# Swaps in a minibinder against an Aeribacillus protein

The target is a sporulation initiation phosphotransferase B C-terminal domain-containing protein from Aeribacillus.

Target sequence: MADQRERWSIVDALSHSRHDWMNKLQLIKGHLSLKKYDRVKEIIDEIVVDAKQESKLCNLNMPSFAELLLTYNWKGHLLILDYEVLGEAMDCSSLDEEMFHFTTDLFQILNQNIDKKQENHITVTLELFKTENNVRFFYDFNGILTDDKTLLTFLKQYQSDAITIQQIHFDTYEFTLMVSKS

Starting binder: RRRRRRRRRRRRRRLLFRLLFLQFLDFMKLIVKLFMENLPREEAPEFLEDLKDRLESDDDGDGDGGDDDDDEEEYSRFFKAFEKILKNFNK

All structures and binding outcomes here are predicted rather than measured.

## R13→K/F17→Y/L34→F/D60→Y

Problem: Should this mutant bind worse than the parent sequence (the best binder so far, initially the starting one)?

Solution: Yes, it is predicted to bind worse and is dropped. In binder helix 1, K13 keeps the salt bridge to target E67 but loses the hydrogen bond to S64. Binder Y17 leaves target P63, A66, E67 and L70 for E54, retaining C58. These losses may outweigh new packing by binder F34 on target L25 and by loop residue Y60 on target A51 and K52.

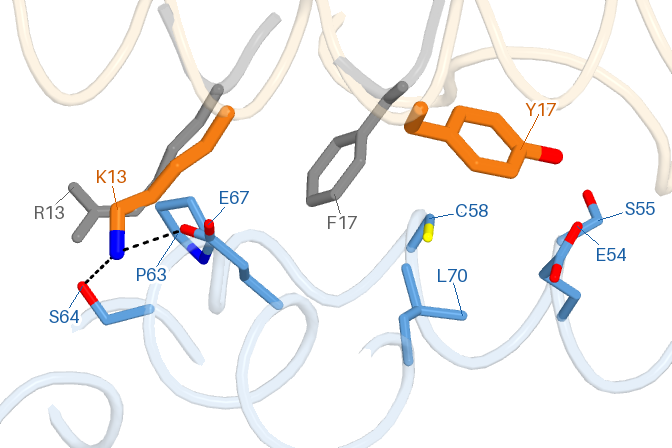
F17→Y and R13→K near target C58, P63, S64 and E67, with old side chains gray, new ones orange and target residues blue. Only one of the repeated predictions is pictured each time, with dashes for its possible hydrogen bonds; the text counts only contacts that most of the models share.

## F21→H/L39→I/D60→N

Problem: Characterise the expected effect on binding.

Solution: Favourable: predicted binding improves, and this mutant becomes the parent sequence. Binder positions 21 (helix 1) and 60 (loop) have no lasting target contact before or after, while loop residue I39 keeps target L32 but loses Y37. Binder E43 gains a salt bridge to target K35, which may help, but the contacts single out no swap.

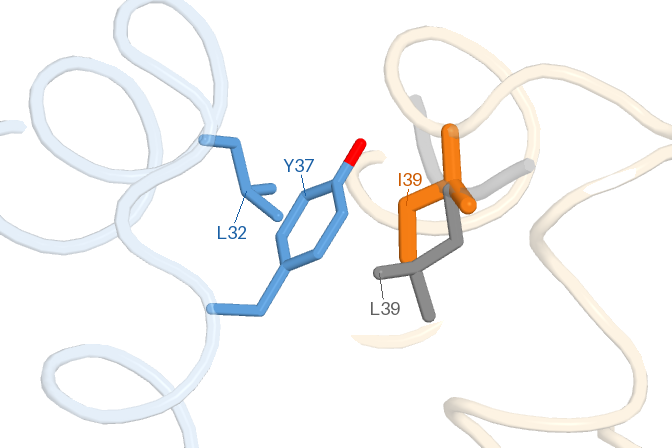
L39→I with target L32 and Y37.

## K29→Y/E43→Q/R54→A/F79→M

Problem: Do these swaps compromise predicted binding?

Solution: No, the mutant roughly matches the parent sequence, which stays. Binder helix 2 loses its salt bridges from E43 to target K35 and from R54 to target D45, though A54 makes a backbone hydrogen bond to target K52. Those bridges seem dispensable here. Binder positions 29 and 79 remain off the interface.

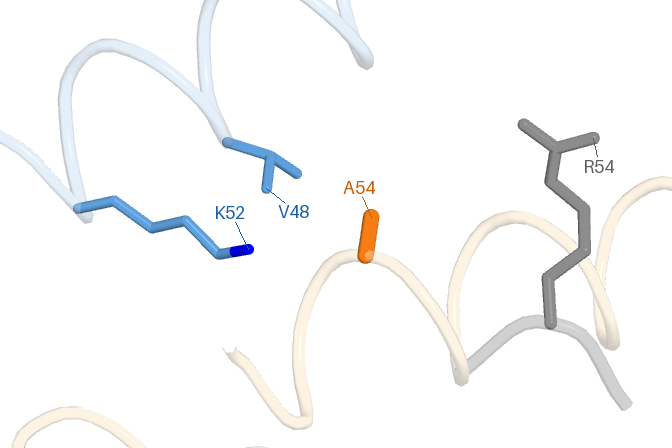
R54→A near target V48 and K52, with the old binder laid onto the new pose.

## R8→Y/R9→I/R12→P/G65→D

Problem: Is this mutant expected to attach better?

Solution: No, predicted binding is about as before, and the parent sequence stays. Early in binder helix 1, the swaps remove salt bridges from R8 to target D3 and from R12 to target E67. Even helix-breaking proline is tolerated, suggesting this stretch contributes little. Binder loop position 65 still makes no stable contact.

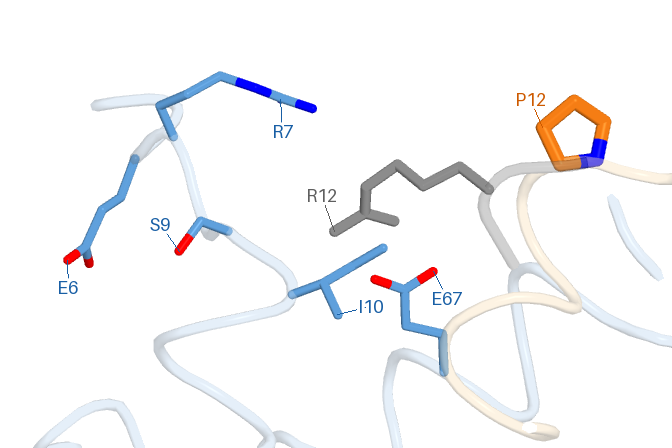
R12→P near target E6, I10 and E67.

## R8→G/Q23→N/F35→L

Problem: Should this mutant bind worse than the parent sequence?

Solution: No, it should bind about equally and is not adopted. In binder helix 1, the shorter N23 loses packing on target W21 but hydrogen-bonds to S17 and R18, perhaps preserving the amide's main role. Binder L35 keeps target L32 and I44 while losing V40, and binder G8 gives up the bridge to target D3.

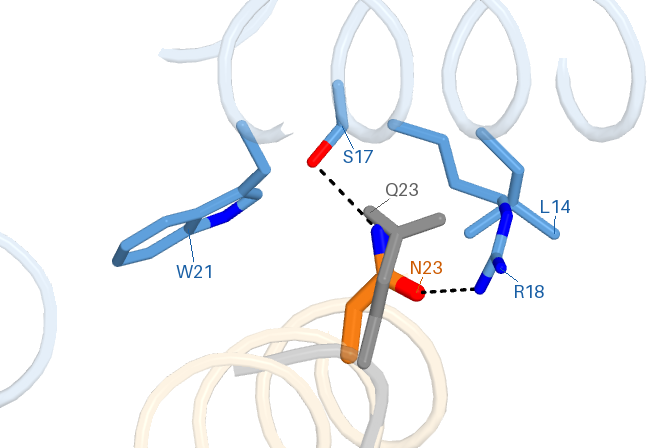
Q23→N with target L14, S17, R18 and W21.

## F24→W/F47→M/D50→Y

Problem: What effect on binding is expected?

Solution: Neutral: predicted binding is essentially unaltered, so the parent sequence stays. Binder W24, in helix 1, adds target I47 to W21 and A51. In helix 2, flexible, hydrophobic M47 preserves packing on target Y37, V40 and K41. Binder Y50 trades a salt bridge to target K41 for a hydrogen bond to D45 and broader packing.

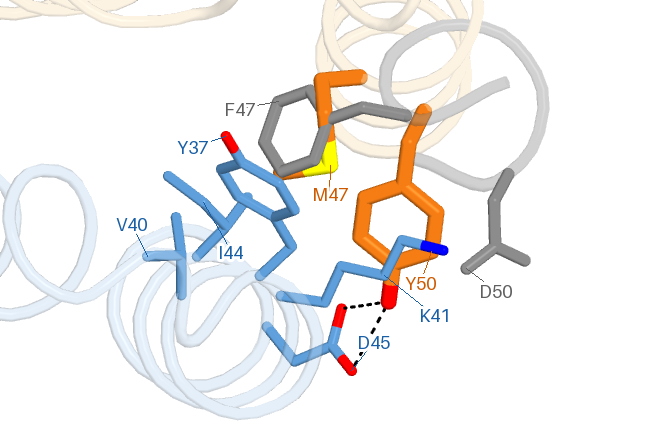
F47→M and D50→Y with target Y37, V40, K41, I44 and D45.

## I31→Y/L51→Y/Y75→L

Problem: Is binding likely to be compromised?

Solution: Yes, predicted binding falls sharply, and the mutant is dropped. No reliable complex emerges, so new contacts are unknown. In the parent sequence, binder I31 (helix 1) lies against target L25, I28 and I44, binder L51 (helix 2) against target K41 and I44, and binder Y75 (helix 3) against target V48. Bulky tyrosines may crowd the surface around I44.

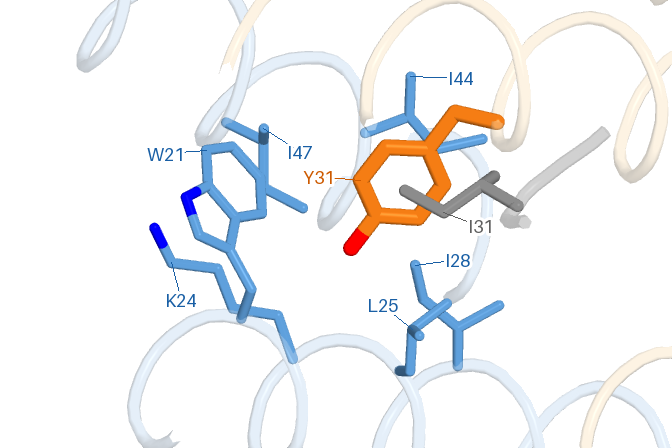
I31→Y near target L25, I28 and I44.

## L15→A/I31→R/G65→D

Problem: Should this mutant attach better than the parent sequence?

Solution: No, it is predicted to attach far less well and is discarded, with its placement uncertain. Binder L15 only grazes target I10 in the parent sequence, and G65→D appears earlier in a neutral mutant. Suspicion therefore falls on binder R31, which would bring charge to hydrophobic target L25, I28 and I44.

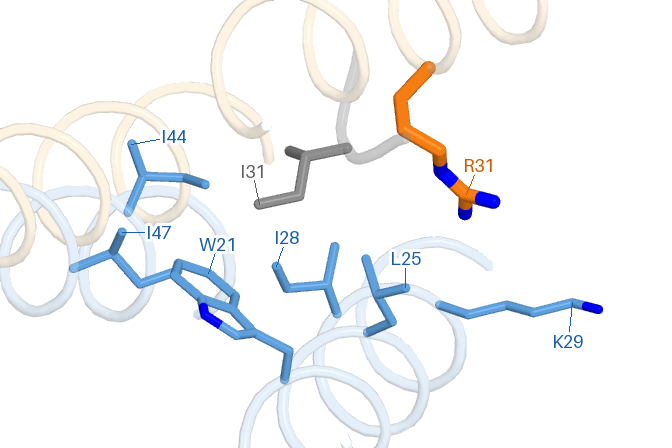
I31→R near target L25, I28 and I44, with the mutant laid onto the earlier pose.

## R13→Q/F17→H/D50→H/D64→I

Problem: Would you expect weaker binding from this mutant?

Solution: No, it should bind better, and it becomes the parent sequence. The pose shifts. In binder helix 1, Q13 gives up its bonds to target S64 and E67 and nestles against C58, P63 and A66, while H17 moves to target E54 and S55, retaining C58.

In binder helix 2, H50 hydrogen-bonds to target D45, losing the bridge to K41 but also a likely repulsion from D38. Binder loop residue 64, formerly just brushing target E88, now covers V48, A51 and K52 with a hydrophobic side chain. Any of these could contribute.

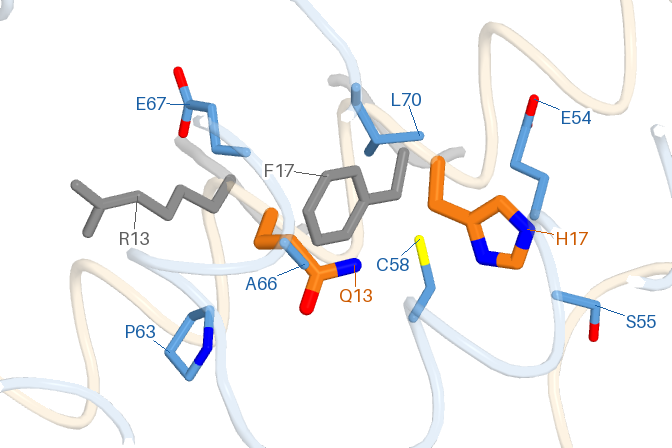
F17→H and R13→Q with target E54, S55, C58, P63 and A66.

## R12→M/Q23→E/I31→M/D67→N

Problem: Characterise the predicted change in binding.

Solution: Strongly unfavourable: modelled binding suffers badly, and the mutant is dropped. In helix 1, binder E23 gains a salt bridge to target R18 but loses hydrogen bonds to S17 and the target backbone. Binder M31 keeps only target I28, losing W21 and I44, and binder M12 loses target E67. The binder's position 67 changes little. Weakened central contacts plausibly outweigh the new charge pair.

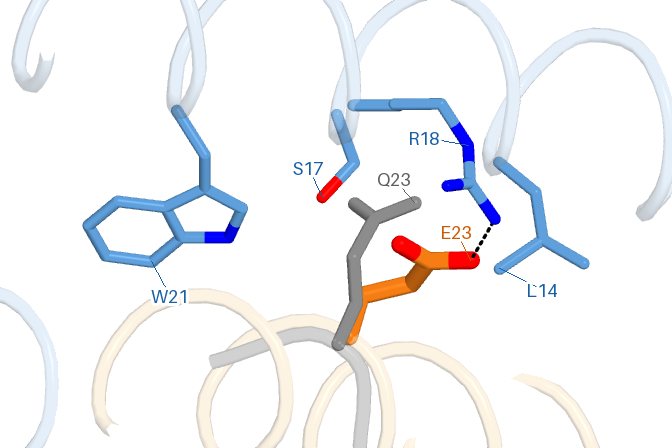
Q23→E with target L14, S17, R18 and W21.

## R9→A/L15→I/F35→L/I39→Q

Problem: Do these swaps compromise predicted binding?

Solution: Yes, they do, so the parent sequence stays. Binder L35 gains target L32 and keeps I44 but loses Y37, V40 and K41, while binder I15 loosens from target I10. Binder positions 9 and 39 keep their partners. Since F35→L is tolerated in an earlier mutant, any cost probably depends on the pose or accompanying swaps.

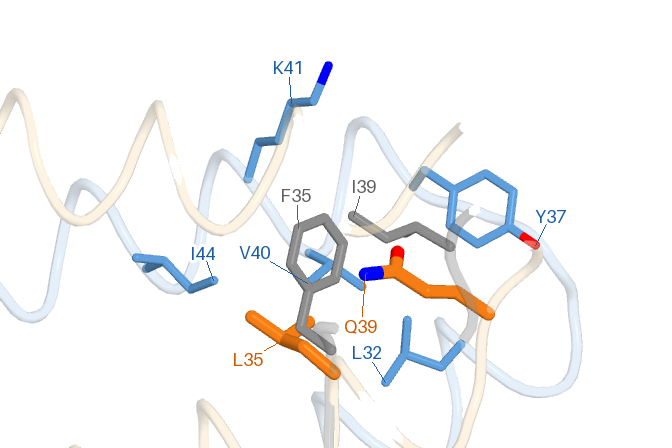
F35→L and I39→Q with target L32, Y37, V40, K41 and I44.

## I31→V/F35→Q/R54→E/N60→G

Problem: Is this mutant predicted to attach better?

Solution: No, far less well, and it is discarded without a trustworthy pose. Binder I31 and F35 both cover target I44 in the parent sequence, so shrinking one and making the other polar probably weakens that patch. Binder E54 could also repel target D45, arginine's former partner, while binder G60 lacks a side chain for target G87 and E88.

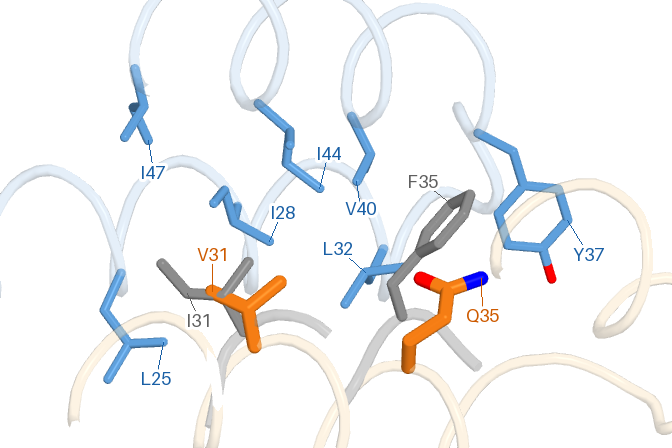
F35→Q and I31→V near target I28, Y37, V40 and I44.

## L19→G/M28→L/F47→I/G65→S

Problem: Should this mutant bind worse than the parent sequence?

Solution: Yes, it is predicted to bind worse and is dropped. In helix 1, binder G19 scarcely reaches target L14, and binder L28 loses target I44 and I47. Binder I47 leaves target K41 and I44 for Y37, while binder S65 loses the backbone hydrogen bond to target S55. Thinner hydrophobic packing is a plausible cause.

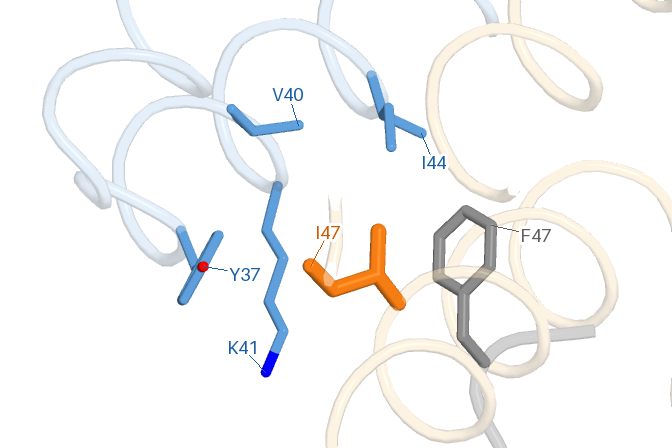
F47→I with target Y37, V40, K41 and I44.

## Q13→N/F35→L/H50→N/N90→K

Problem: Describe the expected effect on binding.

Solution: Unfavourable: predicted binding suffers, and the parent sequence stays. Binder N13 hydrogen-bonds to the backbone of target P63 but loses C58 and A66. Binder L35 retains only target I44, and binder N50 loses target D45. These smaller side chains may reach too little surface. Binder position 90, in helix 3, remains off the interface.

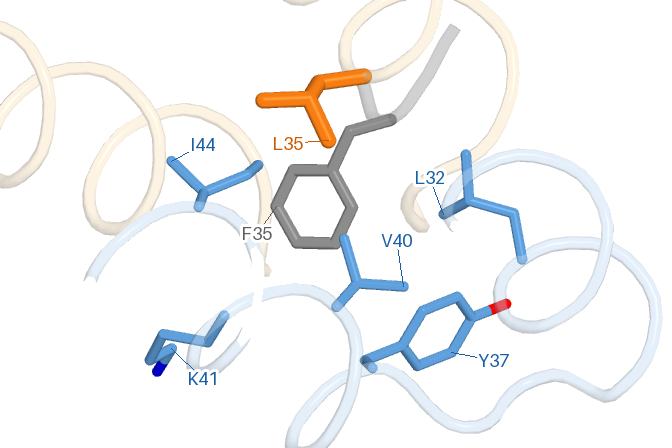
F35→L with target Y37, V40, K41 and I44.

## F47→Q/L51→M/S57→L/D67→E

Problem: Is this mutant expected to compromise binding?

Solution: Yes, predicted binding weakens, and it is dropped. None of the new side chains holds a lasting contact. The likeliest costs are binder F47's packing on target K41 and I44 and the hydrogen bonds from binder loop residue S57 to target K52. Binder L51 and D67 have only marginal contacts to lose.

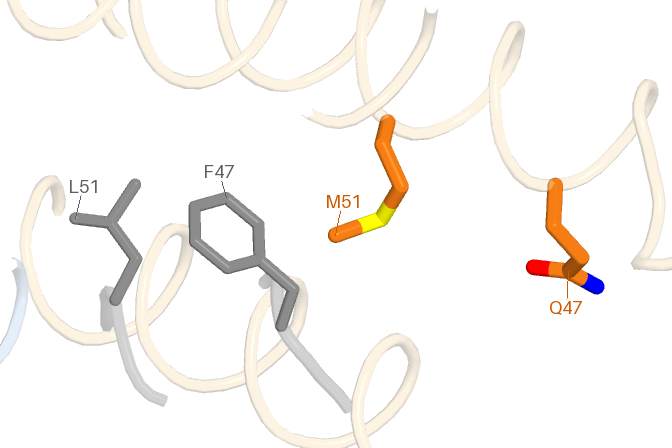
F47→Q and L51→M, with the old binder laid onto the new pose and no target residue close enough to draw.

## L16→V/L20→F/N60→F/G63→A

Problem: Should this mutant attach better than before?

Solution: No, it is predicted to attach far less well and is discarded. In helix 1, binder F20 extends from target L14 to A13, S17 and W74, but binder V16 loses target E67. In the loop, binder F60 leaves target G87 and E88 for A51 and K52, and A63 stays marginal. The added bulk may unseat the helix, since binder R12, Q13 and H17 also lose contacts.

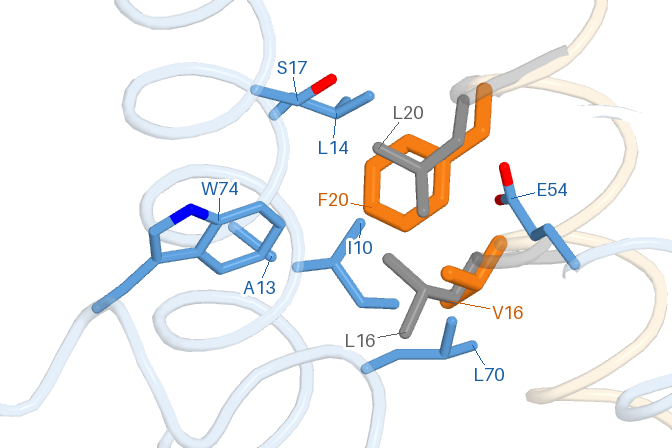
L20→F and L16→V with target I10, A13, L14, S17 and W74.

## What this target wants

The best design carries F21→H/L39→I/D60→N and R13→Q/F17→H/D50→H/D64→I. It is predicted to bind better than the starting binder, with a confidently modelled interface.

Final binder: RRRRRRRRRRRRQRLLHRLLHLQFLDFMKLIVKLFMENIPREEAPEFLEHLKDRLESDDNGDGIGGDDDDDEEEYSRFFKAFEKILKNFNK

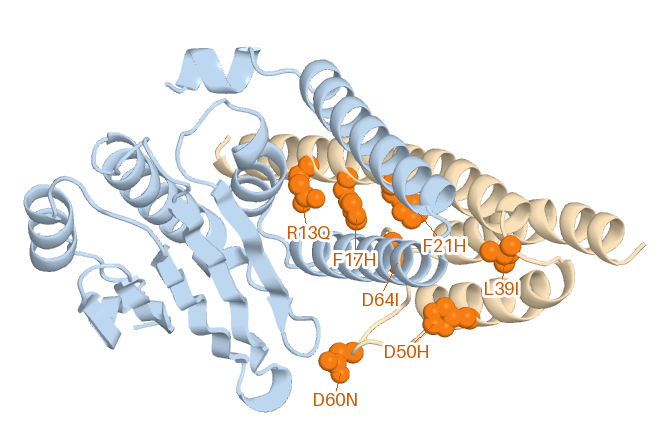
The final complex, with the target pale blue, the binder pale orange and side chains that differ from the start as orange spheres.

Every mutant combines swaps, so individual preferences are inferences. The predictions favor a hydrophobic face on binder helix 1: L16, L19 and L20 over target I10 and L14; F24 and F27 against target W21; and M28, I31 and F35 around target I44. Binder position 47 supports that patch with phenylalanine or, in an earlier pose, methionine.

They also favor a neutral amide at binder position 23 for target S17 and R18, and binder S57 for hydrogen bonding to target K52. Binder Q13, H17, H50 and I64 are favored as a set, reaching target C58, E54, D45 and V48 respectively. Several salt bridges appear expendable.

The predictions argue most consistently against replacing binder I31, as every mutant that does so fares far worse. They also disfavor, more tentatively, binder E23, glutamine at 35 or 47, and aromatic bulk at 20 or 60.